Editing a nanobody against an ABM domain-containing protein

The target is an ABM domain-containing protein from Pseudomonadota.

Target sequence: MLLLLAQLQAKTAARGEVKTILERLVASTQDEAGNIFYAVHQQQDQPDNFMVYELYRDQAACDVHLQSEPVTAALQGMEALLENPPVITFCDTLAHTSMKA

Starting nanobody, numbered sequentially along the chain: EVQLVESGGGLVQPGGSLRLSCAASGFTSNNLYMSWVRQAPGKGLEWIGRIRSSGGTNYNPSLKSLVTISRDNSKNTLYLQMNSLRAEDTATYYCAKSWWYIRNGPDSLEYFAYWGQGTTVTVSS

This is the structural model for those sequences.
Amino acid sequence: MLLLLAQLQAKTAARGEVKTILERLVASTQDEAGNIFYAVHQQQDQPDNFMVYELYRDQAACDVHLQSEPVTAALQGMEALLENPPVITFCDTLAHTSMKA
Amino acid sequence: EVQLVESGGGLVQPGGSLRLSCAASGFTSNNLYMSWVRQAPGKGLEWIGRIRSSGGTNYNPSLKSLVTISRDNSKNTLYLQMNSLRAEDTATYYCAKSWWYIRNGPDSLEYFAYWGQGTTVTVSS
């Protein structure tokens, strides 16, 4: 099981649009068999900052997501909306609670 | 539209030095994050290193002693300085841009969104 943790900093004027794009990615990711969990978070004290918590069965499932049209289109659409490119950290999952369907 | 154009390749003697350039255009922000990659004839792609907009760099450990990556933000240009070149450094050299920055590892060659056409370096007597 693989965690992808993504961090995004929206330009202040574009924060709402970035939020909308990320929420659409949740909907499209719902149908991916290899995705275990996908959650978009907004930092409470710094609302231009978003964090995406993504669990995959393995690296191959993660690669399918990252190379998918919804993701590549979203990244292209956000390029001018972000202060910096998204920062990604890959982690091995050591333990978790029960997962719900 | 993002465009990447490499230049500065050519024939160089063993032990020589060469500086490659990558002219970048079409960027809408200062979020430029760029990599250098090479491909020797008949071989796969090899990641050389990367540079962030802040100037921070990371290198392939096997090439670190041979290369220096730098940038000039006023010209939107990246550089690859190569020293003590050997015949095995003969390759096509590319600059490339990915969608994201991977904090805890090298760039994944599969995830580059934009590639230049490449510039060829031949190291030969």

All structures and binding outcomes here come from computed predictions, and none has been measured.

The first mutant is W99→L + G105→N, both in the nanobody's CDR3 loop. W99 rests on the target's helical L75 and Q76, while G105 has no lasting contact. The result is a predicted loss, so the starting design remains the current lead. L99 reaches the same residues and N105 stays free. Elsewhere, binder Y111 leaves target Q67 and hydrogen-bonds to Q59, and binder Y114 bonds to target Q76. The smaller leucine may cover the helix less well.

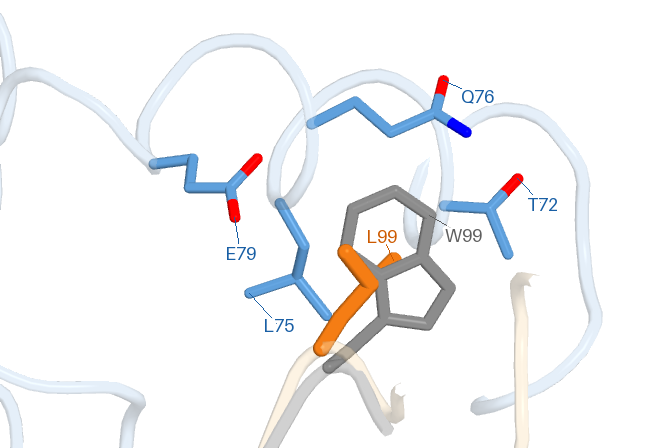
W99→L beside target L75 and Q76, with the old side chain gray, the new one orange and target residues blue. Throughout, dashed lines are the polar contacts of just the one model drawn; the description keeps to bonds found in a majority of the models.

Next comes Y101→D + R103→E. Y101 makes backbone-to-backbone hydrogen bonds with target P86 and I88, as R103 does with I88. Both lean on target V87, and R103 also bonds to target Q7. Predicted binding shows a loss. The backbone bonds survive and D101 meets target P85, but the V87 and Q7 contacts disappear, which may account for the cost.

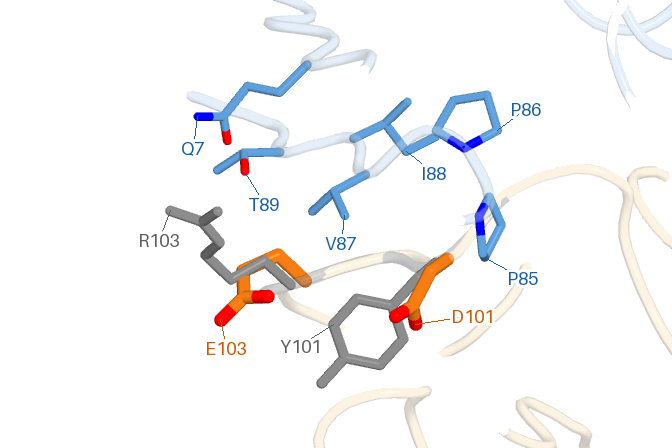
Y101→D + R103→E with target Q7 and P85 through T89.

In W100→I + N104→M + E110→N, the original W100 nestles among target L66, L75, P86 and I88. N104 lies against target T89 and hydrogen-bonds to the backbone of F90, and E110 sits near the target's similarly charged D63. A large predicted loss follows, and the nanobody cannot be reliably placed. Losing the aromatic ring or the asparagine's bond could outweigh any relief of repulsion.

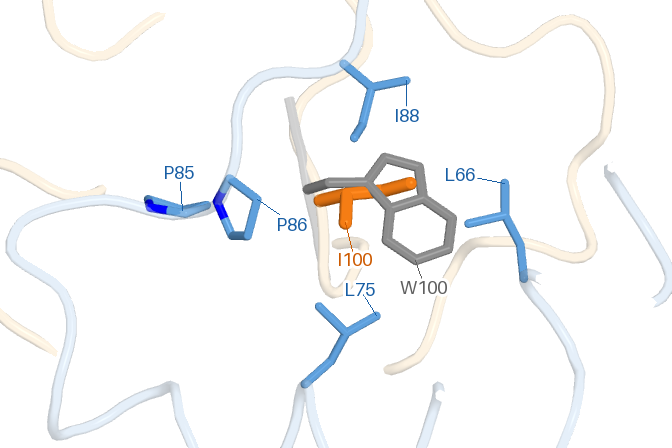
W100→I among target L66, L75, P86 and I88.

I102→V + Y111→F trims two side chains. I102 touches target F90, and Y111 hydrogen-bonds to target D63 while lying along L66 and Q67. This gives a predicted loss. V102 still meets F90, and F111 rests on D63, L66 and Q67, but without a hydroxyl it cannot bond to D63. That is a likely cost, though the shorter valine may contribute.

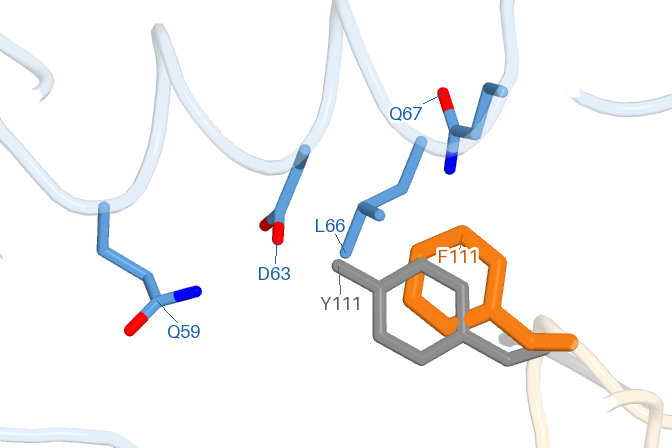
Y111→F beside target D63, L66 and Q67.

W99→L + W100→G replaces the tryptophan on target L75 and Q76 and its neighbor among target L66, L75, P86 and I88. The predicted loss is large, with no dependable model of the complex. Glycine has no side chain, so it probably leaves the hydrophobic patch uncovered and loosens the loop.

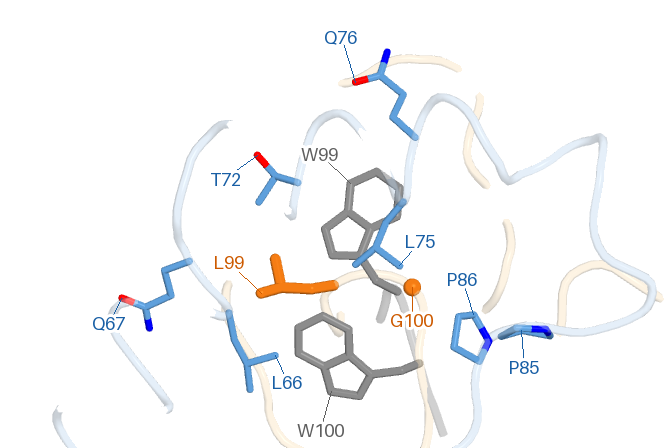
W99→L + W100→G with target L66, L75, Q76 and P86.

N31→G + W99→L + W100→G takes the same tryptophans off the surface around target L75 and also edits CDR1, where N31 grazes target E79 and P85. Again there is a large predicted loss and no trustworthy placement. Glycine at 31 does not appear to make up for the missing rings.

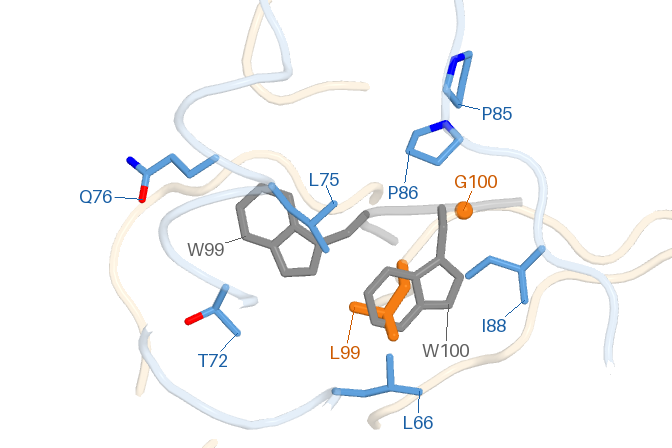
The W99→L + W100→G edits near target L66, L75, Q76 and I88.

With N104→I + E110→K, the asparagine at target T89 and F90 turns hydrophobic, and the glutamate near target D63 reverses its charge. The mutant registers a predicted loss, and its contacts are uncertain. Lysine could in principle attract D63, but isoleucine's side chain cannot bond to the F90 backbone, which may matter more.

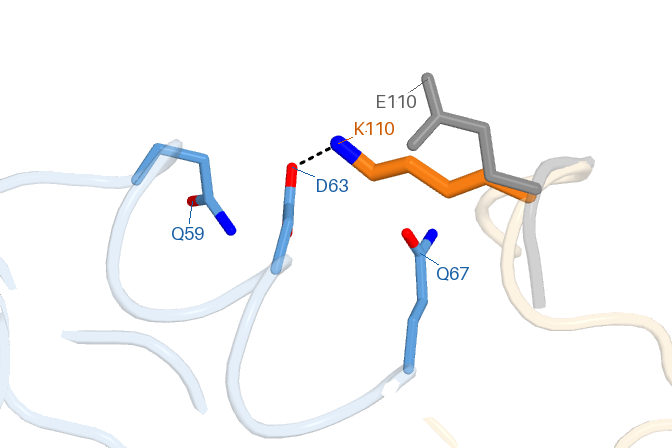
E110→K near target Q59, D63 and Q67.

N31→I + N104→A changes the asparagine that brushes target E79 and P85 and the one that holds target T89 and F90. It brings a large predicted loss, leaving no clear binding arrangement. Alanine lacks the amide that can bond to a backbone, making position 104 a suspect, although the effect of I31 cannot be separated.

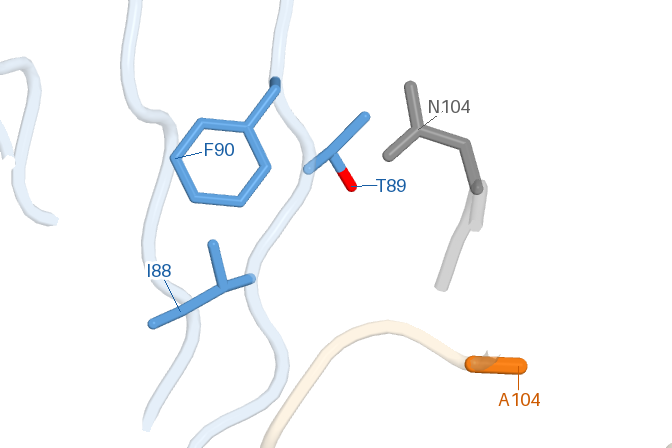
N104→A, overlaid on the current lead's pose, with target I88, T89 and F90.

W99→F + R103→K + N104→I spans two surfaces. W99 covers target L75 and Q76, R103 engages target Q7, V87 and I88, and N104 continues along T89 and F90. The outcome is a large predicted loss. No contacts can be read with confidence, but the first two edits keep their chemical class, so suspicion falls on the third.

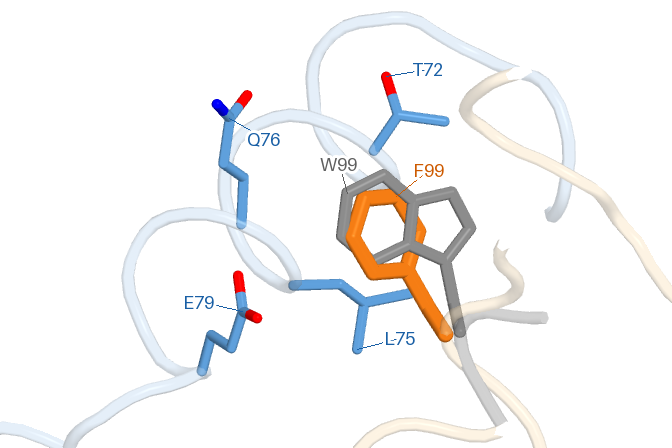
W99→F beside target T72, L75, Q76 and E79.

N31→F + W99→Y + W100→Y edits the light contact with target E79 and P85 and both tryptophans around target L75. Predicted binding is essentially unchanged, and the edits are not kept. F31 lies against target E79, N84 and P85. Y99 retains its neighbors and adds target T72 and a hydrogen bond to Q76, while Y100 keeps the partners of W100. Other aromatic rings seem acceptable here, though the added contacts bring no net benefit.

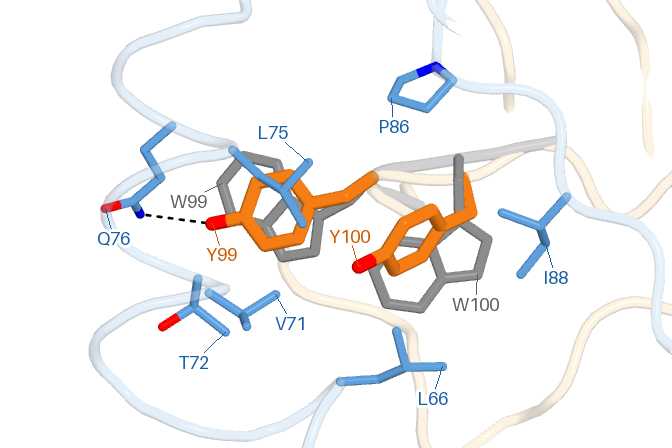
W99→Y + W100→Y with target L66, T72, L75, Q76, P86 and I88.

S29→N + N31→D + Y33→E is confined to CDR1. S29 has no stable partner, N31 skims target E79 and P85, and Y33 just reaches P85. The model returns a large predicted loss and cannot settle on a placement. Such faint original contacts hardly explain this, although the new acids might be repelled by target E79 and E83.

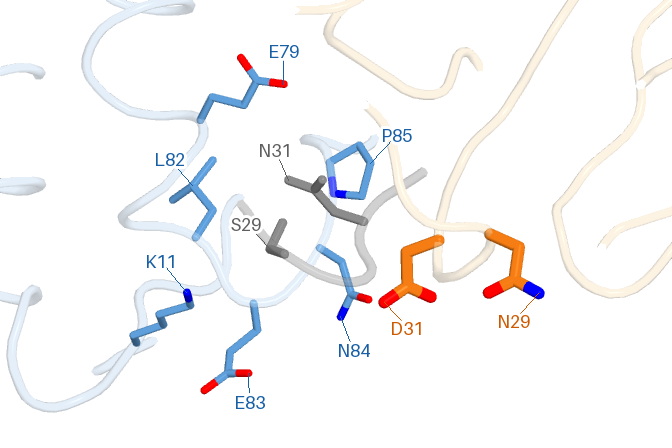
S29→N + N31→D near target K11, E79, E83 and P85.

R103→W + N104→T alters the residues facing target Q7 and the strand from V87 to F90. This too is a large predicted loss, with the interface unresolved. Tryptophan may be too bulky beside the strand, and threonine, though polar, may not reach the F90 backbone as asparagine does.

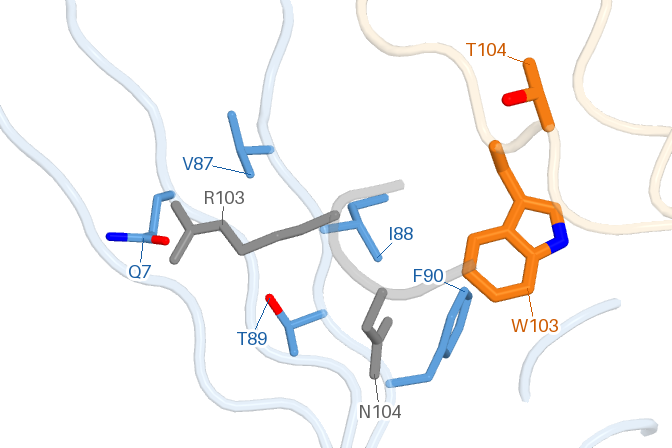
R103→W + N104→T, overlaid on the current lead's pose, with target Q7 and V87 through F90.

In I102→W + E110→M + Y111→N, the old isoleucine touches target F90, the glutamate is near target D63, and the tyrosine bonds to D63 while covering L66 and Q67. Predicted binding suffers a large loss, and the geometry is unreliable. Crowding at 102 and a side chain too short at 111 are both plausible causes.

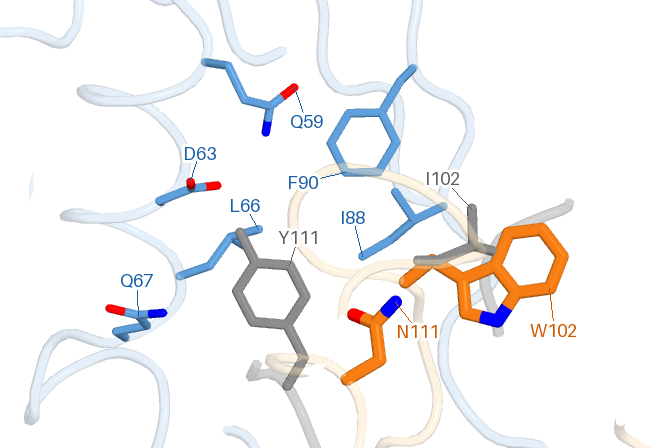
I102→W + Y111→N, overlaid on the current lead's pose, with target D63, L66, Q67 and F90.

T28→S + N104→F + E110→D changes a glancing contact with target A80, the hold on target T89 and F90, and the acid near target D63. A large predicted loss results, without a credible bound structure. The edits at 28 and 110 are chemically mild, so the ring at 104 is the likelier problem.

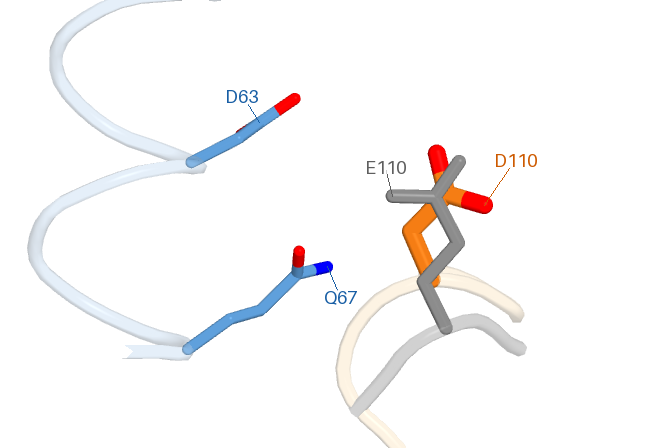
E110→D beside target D63 and Q67.

Y101→L + N104→L puts leucine where tyrosine runs along target P86, V87 and I88, and where asparagine meets T89 and F90. The prediction is a large loss, and the new contacts cannot be assigned. Leucine can still make backbone bonds at 101, whereas it could not replace a side-chain bond at 104.

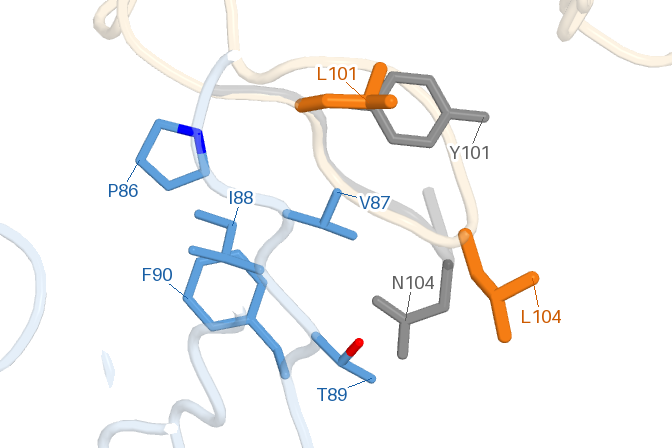
Y101→L + N104→L along target P86 through F90.

R103→Y + N104→P revisits the arginine at target Q7, V87 and I88 and the asparagine at T89 and F90. It produces a large predicted loss with no well-defined complex. Proline restricts the backbone and lacks an amide hydrogen, so it may disturb pairing with the target strand.

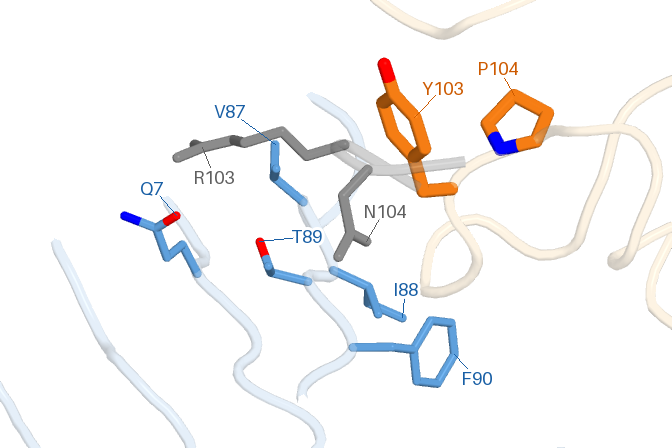
R103→Y + N104→P, overlaid on the current lead's pose, with target Q7 and V87 through F90.

W100→F + Y101→D + R103→E is also made from the starting design. W100 sits among target L66, L75, P86 and I88, while Y101 and R103 follow target P86 to I88, with R103 also bonding to Q7. The result is a predicted gain, and this mutant becomes the current lead. F100 keeps the tryptophan's partners. D101 and E103 keep their backbone bonds and both touch V87, and E103 hydrogen-bonds to target T89 in place of Q7.

Y101→D + R103→E alone gives a predicted loss, so W100→F makes the difference in this background. Perhaps the smaller ring lets the loop settle better against the strand. Whether it would help without the two acids is untested.

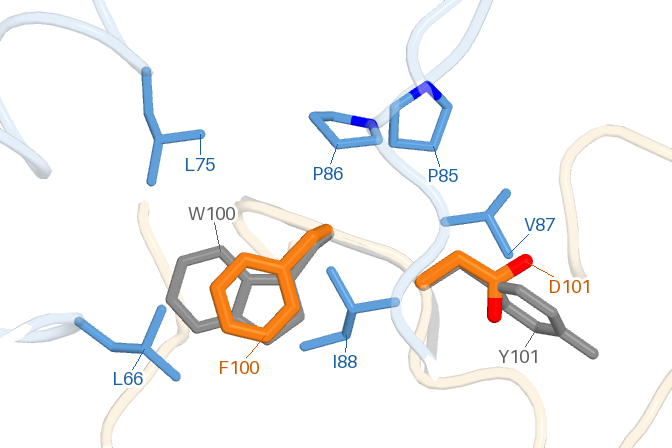
W100→F + Y101→D with target L66, L75 and P85 through I88.

On this new lead comes W99→L + D101→E + I102→P. W99 rests on target L75 and Q76, D101 runs along target P86 to I88, and I102 now touches both I88 and F90. There is a predicted loss, so the current lead stands. L99 adds target E79, and E101 keeps the backbone bonds but trades target V87 for P85. P102 only grazes I88. Binder S53 loses its bond to target N84, and binder N104 and Y114 no longer press against T89 and E79, respectively. Proline may distort the loop, though the other edits could share the cost.

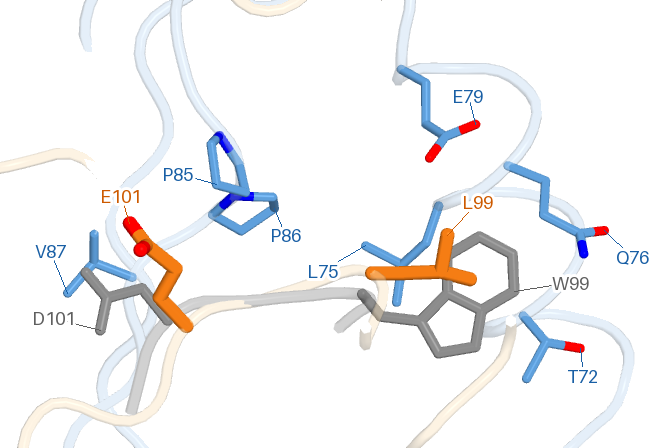
W99→L + D101→E with target L75, Q76, E79 and P85 through V87.

S108→N + Y114→R changes a serine with no persistent contact and a tyrosine that touches and hydrogen-bonds to target E79. It yields a predicted gain, and both edits join the current lead. R114 forms a salt bridge with E79, N108 stays free, and binder T28 settles onto target A80. Pairing opposite charges is the likely benefit, although neither edit is tested alone.

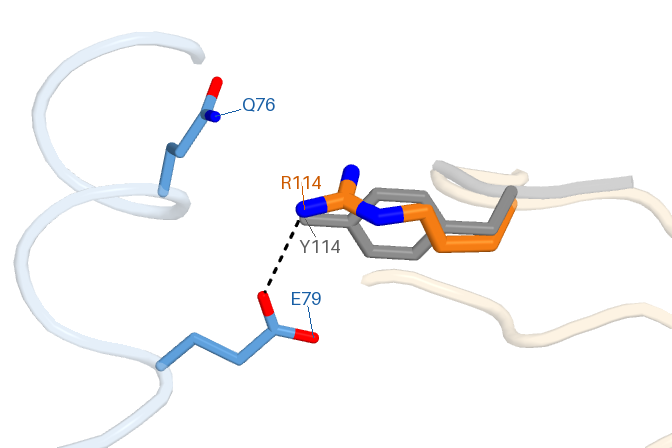
Y114→R beside target Q76 and E79.

The best design overall carries W100→F + Y101→D + R103→E + S108→N + Y114→R. It shows a large predicted gain over the start, with moderate confidence in the modelled interface.

Final sequence: EVQLVESGGGLVQPGGSLRLSCAASGFTSNNLYMSWVRQAPGKGLEWIGRIRSSGGTNYNPSLKSLVTISRDNSKNTLYLQMNSLRAEDTATYYCAKSWFDIENGPDNLEYFARWGQGTTVTVSS

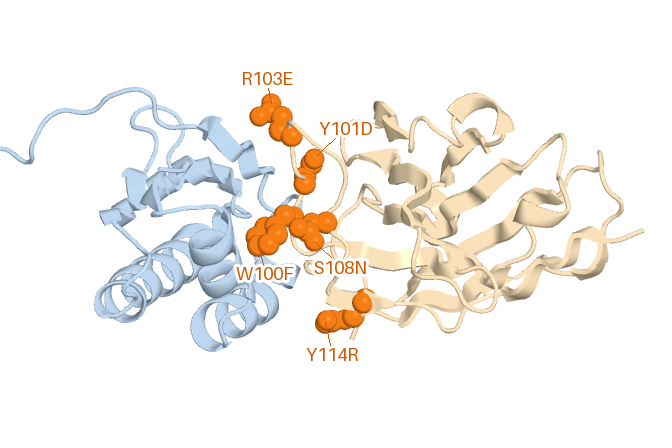
The final complex, with the target pale blue, the binder pale orange and side chains that differ from the start as orange spheres.

The predictions favor a binder whose CDR3 pairs with the target's backbone from P86 to F90 while covering the neighboring helical surface. Binder positions 101 and 103 supply backbone bonds and accept acids when accompanied by F100. Between them, isoleucine suits target I88 and F90. Asparagine is the safest choice at 104, since every mutant replacing it shows a predicted loss, though always alongside other edits.

On the helical side, the predictions favor aromatic rings at binder 99 and 100, with tryptophan over target L75 and Q76 and phenylalanine among L66, L75, P86 and I88 in the best design. They also favor binder Y111, whose hydroxyl can reach target D63, and positive side chains at binder 97 and 114 for target E79. The edits to avoid, judging from combined mutants, are glycine or aliphatic residues in place of those rings, proline in the strand-pairing segment, tryptophan at 102 or 103, and added acids in CDR1.